# Designing an antibody Fv against a bacterial stress responsive protein

Target, a bacterial stress responsive protein: MIRHVVFFKFKPESAADRTEVLDQLRALPDKINVIRSFEVGEDVLHSARSWDAVLIAAYDDLQALDIYTRHDDHVEVALKLREICDAVASVDFEY

Starting Fv: VH: QVQLLESGAVLARPGTSVKISCKASGFDIDYNRNHWVKQRPGQGLEWIGGNRLFNSETMYDPKFQGRVTITADTSTSTVFMELSSLRSEDTAVYYCARDDEYYIGYWGQGTLVTVSS VL: DIQMTQSPSSLSASVGDRVTITCKASQDVRNFLSWYQQKPEKAPKSLIYYARHLADGVPSRFSGSGSGTDYTLTISSLQPEDFATYYCLQDSDGISTFGGGTKVEIK

In silico complex, binder last:
């Protein structure tokens, strides 16, 4: 299986948009059937090394992850996230 | 920084084959789709095919299927395109290219193949 | 197989003109449509992806619009460096298809 982990660091000026875009991200499992698990969390520690939010998801294999990545509903949300974030980082690994 | 460096110009005879290399630097060629694109002199762009190594996916435009083979060597970060049974209409510039998430973001410099009798 | 009809095949325009170029797909490509600029003897350069999003470093005078089968590239005020050939590309189903191209020439 593939574990998909994505970190988000929001632009300070995007505070009003964060909740709406994160809620759109949380809605993706209802629309994309290759998603096996999908958790969206916001950071509570606020340390110097903390990022602002995380997606932790699972897919059967890299082909399933690719179907998710190219899915229309995911692309719409991903491009909105790109607009409101200063940085996005990811790790994808087998487990 | 991503760069795609293609092999040099080729002069070939009809009925032979040509194999063009495309060396990627700065990235792994495994996940993102690699592309090959043909452009005849004074003509438009024509997609030949592409591959993704992580899932062994290779796709060809039907016009090229049977004459083109796209391969790769991950140890050297190099993608290859071999075109067989060359004919005069195969005289063209051949670009290698690579996706950058949502679009073709990186292009090689182009390889001129000239097929002359 | 998806067919792309790009129009016009060529146009003449002056610096400062608004230019529009269209691509029509034979079927719904679900916004997986991009636009490329090519100058003579150069590799293509990305302009627009996913129908309307600017590629990195592309000036804001370029814009994309459309959905379904009908897509448009607009240059709001043509600059001297914009005289080039423009191509659309659909990428909705694993086989990519270029439009026939539009040569934008100085009037």
């Amino acid at each position: 299986m593939i574990r998909h982990v994505v970190f988000f660091k929001f632009k300070p000026e995007s505070a009003a948009d964060r909740t709406e875009v994160l809620d759109q991200l949380r809605a993706l499992p209802d629309k994309i059937n290759v998603i096996r698990s999908f958790e969206v969390g916001e950071d509570v520690l606020h340390s110097a090394r903390s990022w602002d939010a995380v997606l932790i998801a699972a897919y059967d294999d890299l082909q399933a992850l690719d179907i998710y990545t190219r899915h229309d509903d995911h692309v719409e949300v991903a491009l909105k996230l790109r607009e409101i974030c200063d940085a996005v980082a990811s790790v994808d690994f087998e487990y | 920084q991503v760069q795609l460096l293609e092999s040099g110009a080729v002069l070939a005879r009809p009925g032979t084959s040509v194999k063009i290399s495309c060396k990627a630097s700065g990235f792994d060629i495994d996940y993102n789709r690699n592309h090959w694109v043909k452009q005849r002199p004074g003509q438009g762009l024509e997609w030949i095919g592409g591959n993704r190594l992580f899932n062994s996916e290779t796709m060809y435009d039907p016009k090229f299927q049977g004459r083109v083979t796209i391969t790769a060597d991950t140890s050297t970060s190099t993608v290859f395109m071999e075109l067989s049974s060359l004919r005069s209409e195969d005289t063209a510039v051949y670009y290698c290219a690579r996706d950058d998430e949502y679009y073709i973001g990186y292009w090689g410099q182009g390889t001129l193949v000239t097929v002359s009798s | 197989d998806i067919q792309m009809t790009q129009s016009p095949s060529s146009l003449s325009a002056s610096v400062g003109d608004r230019v529009t170029i269209t691509c029509k797909a034979s079927q719904d490509v679900r916004n997986f449509l991009s636009w490329y600029q090519q100058k003579p003897e150069k590799a293509p350069k990305s302009l627009i992806y996913y129908a309307r999003h600017l590629a990195d470093g592309v000036p804001s005078r370029f814009s994309g619009s459309g959905s379904g089968t009908d897509y448009t590239l607009t240059i709001s005020s043509l600059q001297p460096e914009d005289f080039a050939t423009y191509y659309c590309l659909q990428d909705s189903d694993g086989i990519s298809t270029f439009g026939g191209g539009t040569k934008v020439e100085i009037k």

All structures here are computer models, and every effect on binding is predicted from their interfaces rather than measured. Residues are numbered sequentially along each chain, with HC and LC marking the binder's heavy and light chains.

## LC R30→K

In this model, LC R30→K appears to leave the binder no better or worse at binding the target. The arginine, in CDR-L1, lies against target D72 and forms a salt bridge with it, whereas lysine only grazes that residue.

Elsewhere, LC F32 settles against D72, LC R52 pairs with target E76, and HC Y31 loses its hydrogen bond to target D66. The D72 salt bridge may be dispensable, or the new contacts may compensate. The starting design remains the reference, the best design so far.

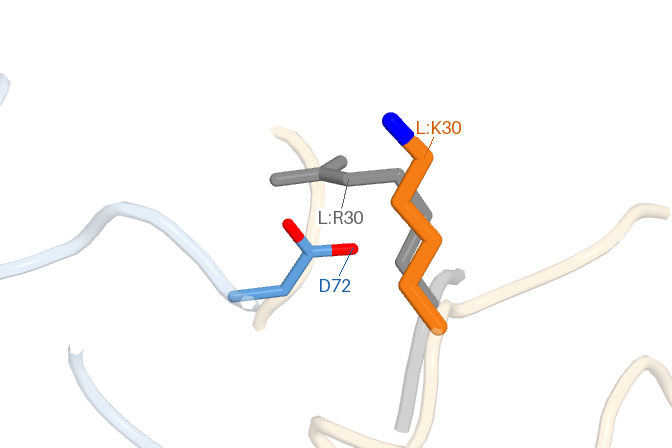
LC R30→K beside target D72, with the old side chain in gray, the new one in orange and target residues in blue. Only one of the repeated predictions is pictured each time, with dashes for its possible hydrogen bonds; the text goes by what most predictions agree on, which may be fewer bonds.

## LC H53→W

The next replacement is LC H53→W, and predicted binding holds. This CDR-L2 histidine rests on target L79. Tryptophan keeps that contact and extends to target E83, so there is room for a larger ring, but covering more surface brings no evident benefit. Histidine stays.

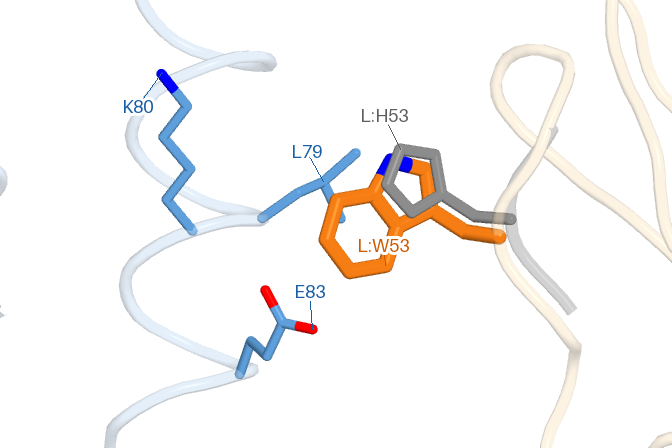
LC H53→W with target L79, K80 and E83.

## HC F54→A

With HC F54→A, the candidate is a weaker predicted binder than the reference. The phenylalanine in CDR-H2 spans target L62 and D66, while alanine reaches only L62. HC Y31 also loses its hydrogen bond to D66, and LC D91 gains a backbone hydrogen bond with target R70. A methyl group probably buries too little of this helix to stand in for the ring, which is retained.

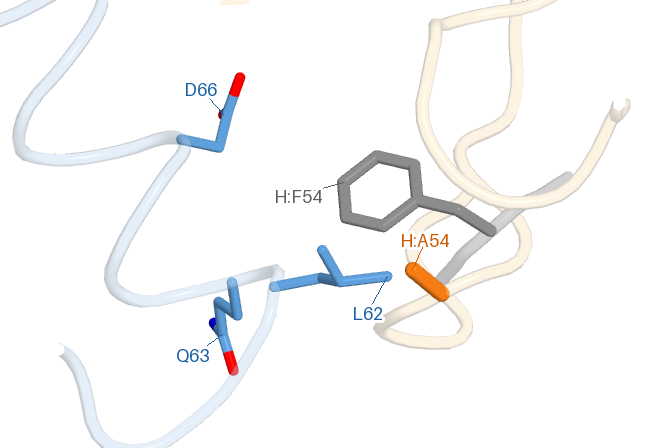
HC F54→A with target L62, Q63 and D66.

## LC R52→K

LC R52→K appears to make little difference to modelled binding. The arginine, in CDR-L2, only brushes target E76, and lysine makes no lasting contact with the target. There seems to be little interaction here to lose, and the reference is unchanged.

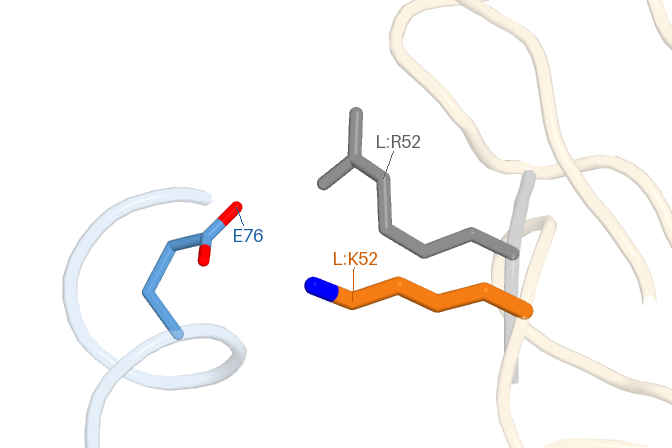
LC R52→K near target E76.

## LC R52→E

Reversing the charge with LC R52→E leaves predicted binding about level. A glutamate held close to target E76 should be repelled, but this one, like the lysine, finds no steady contact. Tolerance of either charge suggests that the position lies at the margin of the interface. Arginine is kept.

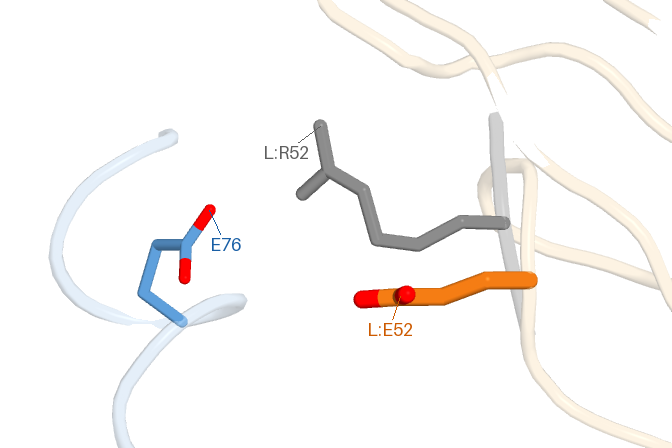
LC R52→E near target E76.

## LC Y50→S

The candidate with LC Y50→S is predicted to be a far weaker binder than the reference. This CDR-L2 tyrosine lies across target V75, E76 and L79 and hydrogen bonds to E76. With serine, the model cannot place the binder reliably, so new contacts cannot be described. Serine has a hydroxyl but lacks the ring that covers the nonpolar V75 and L79 and carries the hydroxyl out to E76. Tyrosine stays.

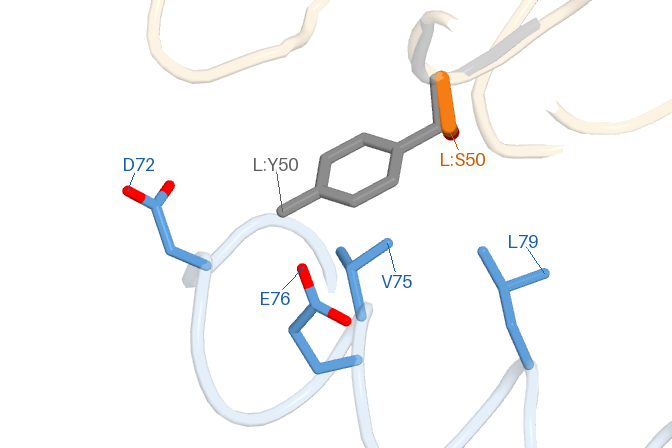
LC Y50→S, laid onto the reference pose, with target D72, V75, E76 and L79.

## LC Y50→G

In this model, LC Y50→G appears to leave the binder much worse at binding the target. Glycine removes the side chain that meets target V75, E76 and L79, and again no trustworthy pose emerges. Glycine can also loosen a loop, but the similar result with serine points to the missing tyrosine as the shared cause. The reference stands.

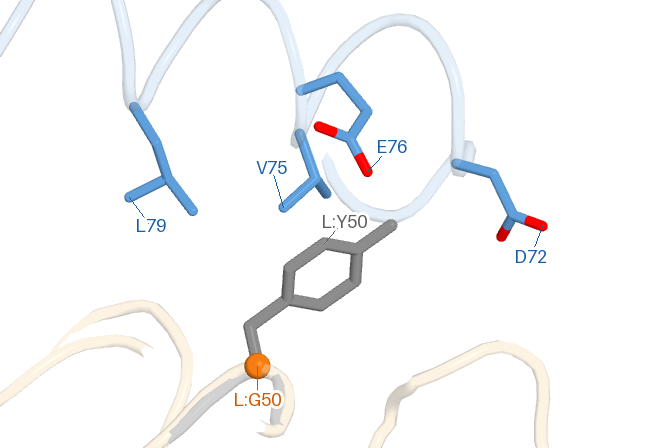
LC Y50→G, laid onto the reference pose, with target D72, V75, E76 and L79.

## HC N55→L

For HC N55→L, the prediction is that binding improves. The CDR-H2 asparagine touches only target Q63, while leucine sits against L62, Q63 and D66. A nonpolar side chain plausibly suits this patch because it can cover L62 and the carbon portions of the polar residues without needing a hydrogen bond partner.

LC F32 also gains contact with target D72, LC R52 pairs with target E76, and HC Y31 loses its hydrogen bond to D66. The same shifts accompany LC R30→K without any gain, so the leucine's own packing is the likelier explanation. This candidate becomes the reference, and HC L55 is carried forward.

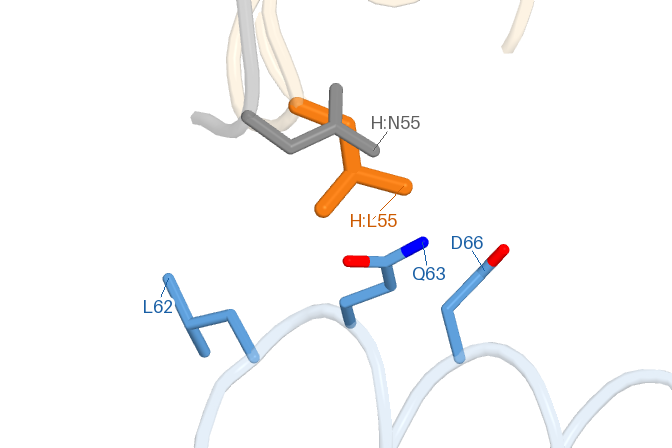
HC N55→L with target L62, Q63 and D66.

## LC Y49→L

With LC Y49→L, the candidate is expected to bind more weakly than the reference. Both side chains at this framework position contact target L79, and the differences lie around them. HC E101 loses its salt bridge to target R82, LC Y50 its hydrogen bond to target E76, and LC F32 its contact with target D72.

New links from LC H53 to target E83 and from LC D56 to R82 apparently fall short of compensating. The tyrosine may help to position its neighbours, and it is retained.

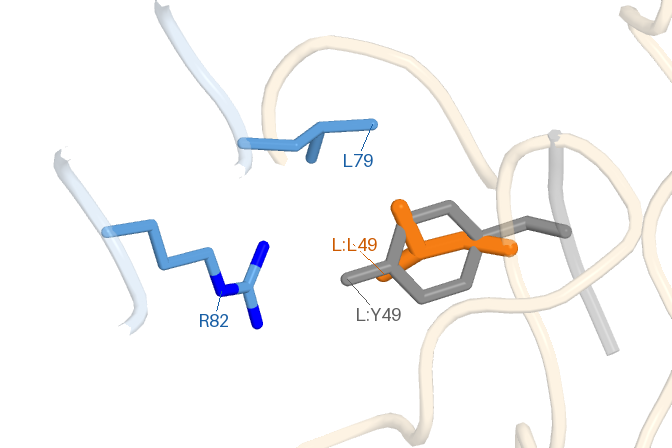
LC Y49→L with target L79 and R82.

## LC H53→I

LC H53→I appears to weaken binding in the model. Isoleucine meets target L79 as histidine does, but LC Y49 no longer rests on that leucine. Since tryptophan is tolerated here in the starting design, a flat ring may fit this shared surface better than a β-branched side chain. The reference keeps histidine.

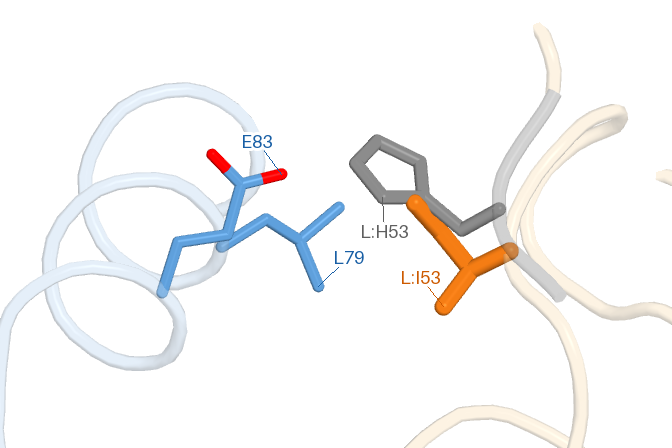
LC H53→I with target L79 and E83.

## LC F32→W

The replacement considered here is LC F32→W, and predicted binding improves. The CDR-L1 phenylalanine lies against target D72 and V75. Tryptophan keeps the V75 contact and hydrogen bonds to D72, while LC H53 gains a hydrogen bond to target E83.

The indole likely suits this mixed surface because it offers a nonpolar face to the valine and an NH donor to the aspartate. The candidate becomes the reference, now carrying HC N55→L/LC F32→W.

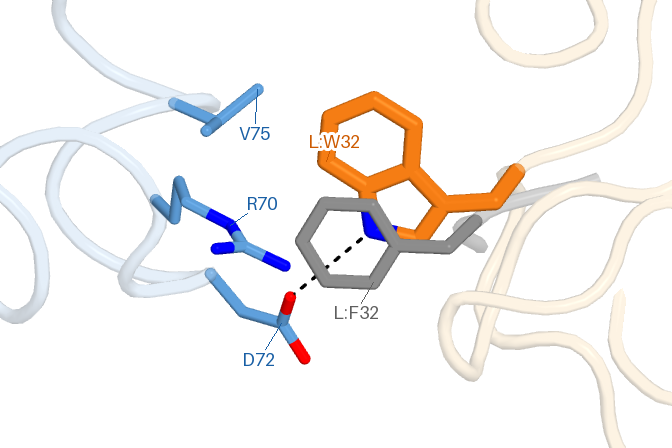
LC F32→W with target R70, D72 and V75.

## HC F54→Y

The candidate carrying HC F54→Y is a weaker predicted binder than the reference. Tyrosine still contacts target L62, but it trades the phenylalanine's packing against target D66 for a hydrogen bond. The bond from LC H53 to target E83 also disappears.

An added hydrogen bond need not pay off, since both partners must first give up water. Alanine and tyrosine both lose the packing on D66, which suggests that this fit matters. Phenylalanine stays.

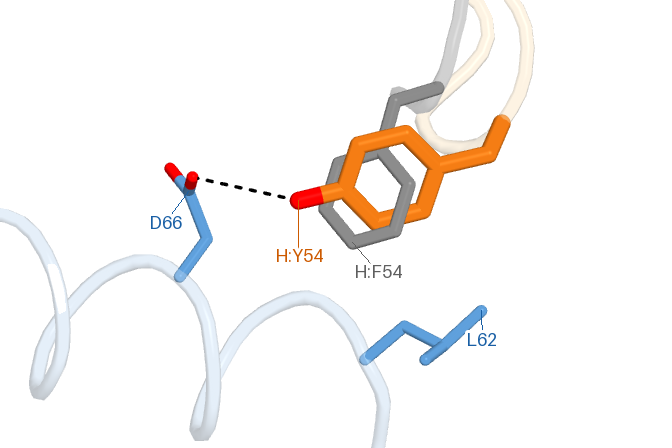
HC F54→Y with target L62 and D66.

## HC E101→W

In this model, HC E101→W appears to leave the binder worse at binding the target. The CDR-H3 glutamate forms a salt bridge with target R82, whereas tryptophan lies against target A78, L79 and R82.

LC D56 takes up a salt bridge with R82 and HC Y102 hydrogen bonds to the backbone of target T69, while LC H53 loses its bond to target E83. Despite the broader contact, a bulky neutral ring seems a poor substitute for a well-placed negative charge. Glutamate is kept.

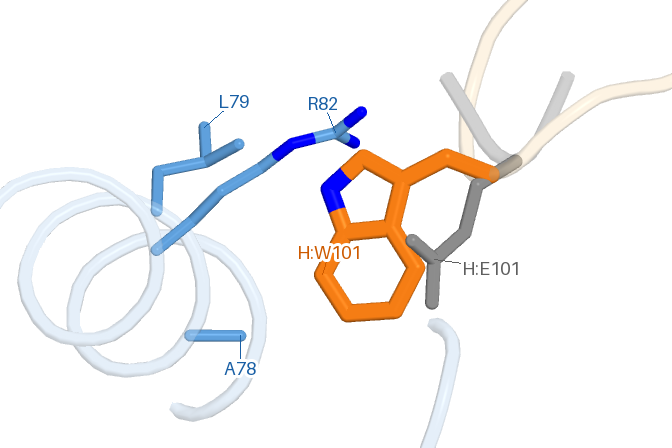
HC E101→W with target A78, L79 and R82.

## HC Y102→L

For HC Y102→L, predicted binding worsens sharply. The CDR-H3 tyrosine covers target V75 and L79, but leucine reaches only V75, and the bond from LC H53 to target E83 is lost. Nonpolar character alone seems insufficient: the ring's length and breadth probably let it span both residues. Tyrosine remains in the reference.

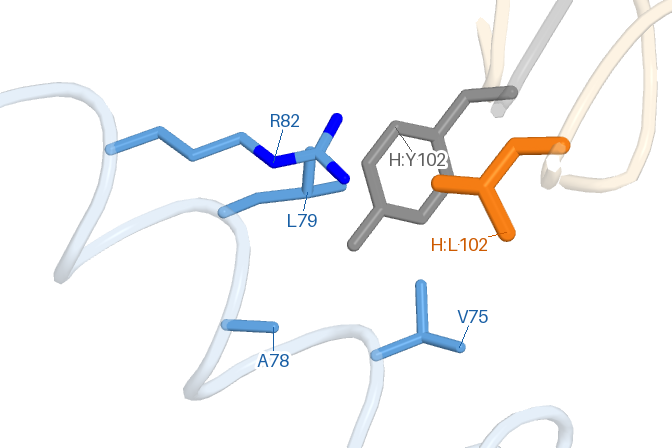
HC Y102→L with target V75, A78, L79 and R82.

## HC Y31→F

With HC Y31→F, the candidate is computed to bind less well than the reference. By now this CDR-H1 tyrosine only skims target D66 and T69, and phenylalanine makes no steady contact. HC F54 loses its packing on D66 and LC H53 its bond to target E83, while LC W32 gains contact with target R70.

The position's own faint contacts do not explain the result, though the hydroxyl may help to organize nearby side chains. Tyrosine stays.

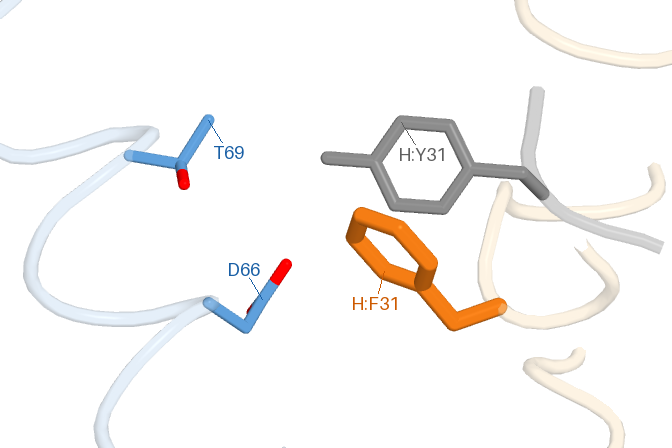
HC Y31→F near target D66 and T69.

## HC R52→Q

HC R52→Q appears to reduce modelled binding. This CDR-H2 arginine forms a salt bridge with target D66, though it also sits near the like charge of target R70. Glutamine removes that repulsion and hydrogen bonds to D66. LC D91 gains a salt bridge with R70, but HC F54 no longer packs against D66. The charged pairing seems to be worth more than the repulsion costs, and arginine is retained.

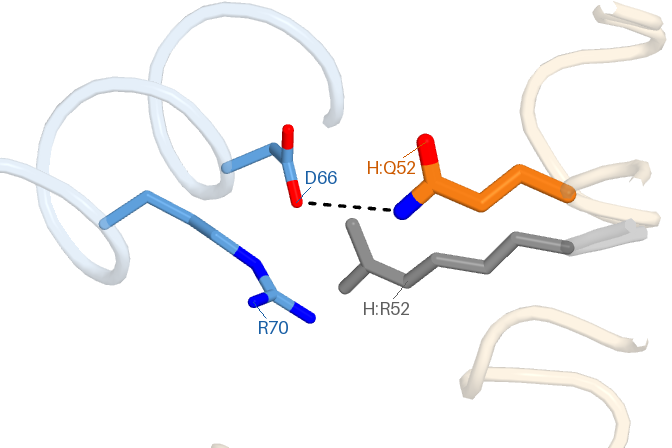
HC R52→Q with target D66 and R70.

## HC R52→Y

With the replacement HC R52→Y, predicted binding falls steeply. The salt bridge to target D66 is gone, the tyrosine hardly reaches D66 or target R70, and LC H53 loses its bond to target E83. Outcomes here track the interaction with D66: a salt bridge fares best, a neutral hydrogen bond worse, and a glancing contact worst. The reference is unchanged.

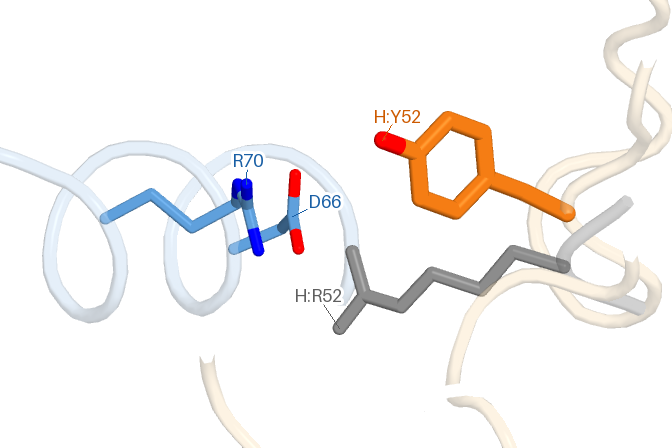
HC R52→Y with target D66 and R70.

## What this target wants from a binder

The best design carries HC N55→L/LC F32→W. It is predicted to bind far better than the starting Fv, and its interface is modelled with moderate confidence.

Final Fv: VH: QVQLLESGAVLARPGTSVKISCKASGFDIDYNRNHWVKQRPGQGLEWIGGNRLFLSETMYDPKFQGRVTITADTSTSTVFMELSSLRSEDTAVYYCARDDEYYIGYWGQGTLVTVSS VL: DIQMTQSPSSLSASVGDRVTITCKASQDVRNWLSWYQQKPEKAPKSLIYYARHLADGVPSRFSGSGSGTDYTLTISSLQPEDFATYYCLQDSDGISTFGGGTKVEIK

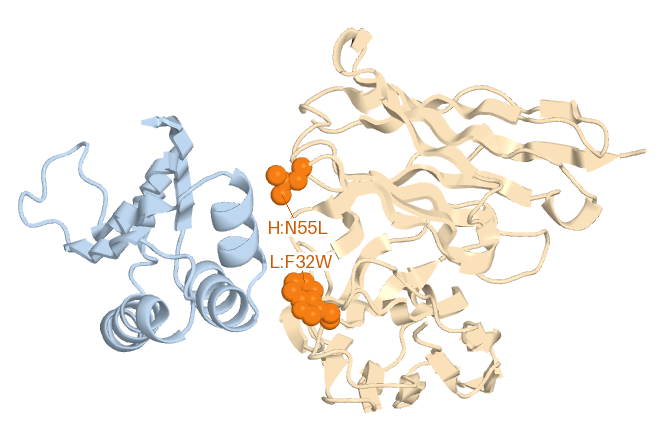
The whole final complex, with the target in pale blue, the binder in pale orange and the side chains of HC L55 and LC W32 as orange spheres.

The predictions favor aromatic cover over target V75 and L79. LC Y50 and HC Y102 matter most, supported by LC Y49 and a ring at LC position 53. At the edge of this patch, LC W32 combines packing on V75 with a hydrogen bond to target D72.

Around target L62, Q63 and D66, they favor the nonpolar side chains of HC F54 and HC L55, with HC Y31 nearby. They also favor opposite charges at two sites: HC R52 against target D66, and HC E101 against target R82. LC positions 30 and 52 look more forgiving for the replacements tried.

The changes to avoid, according to the model, are shrinking the central aromatics or making them aliphatic, adding a hydroxyl to HC F54 or removing it from HC Y31, and giving up either favored charge for a neutral side chain, even one that touches more of the target.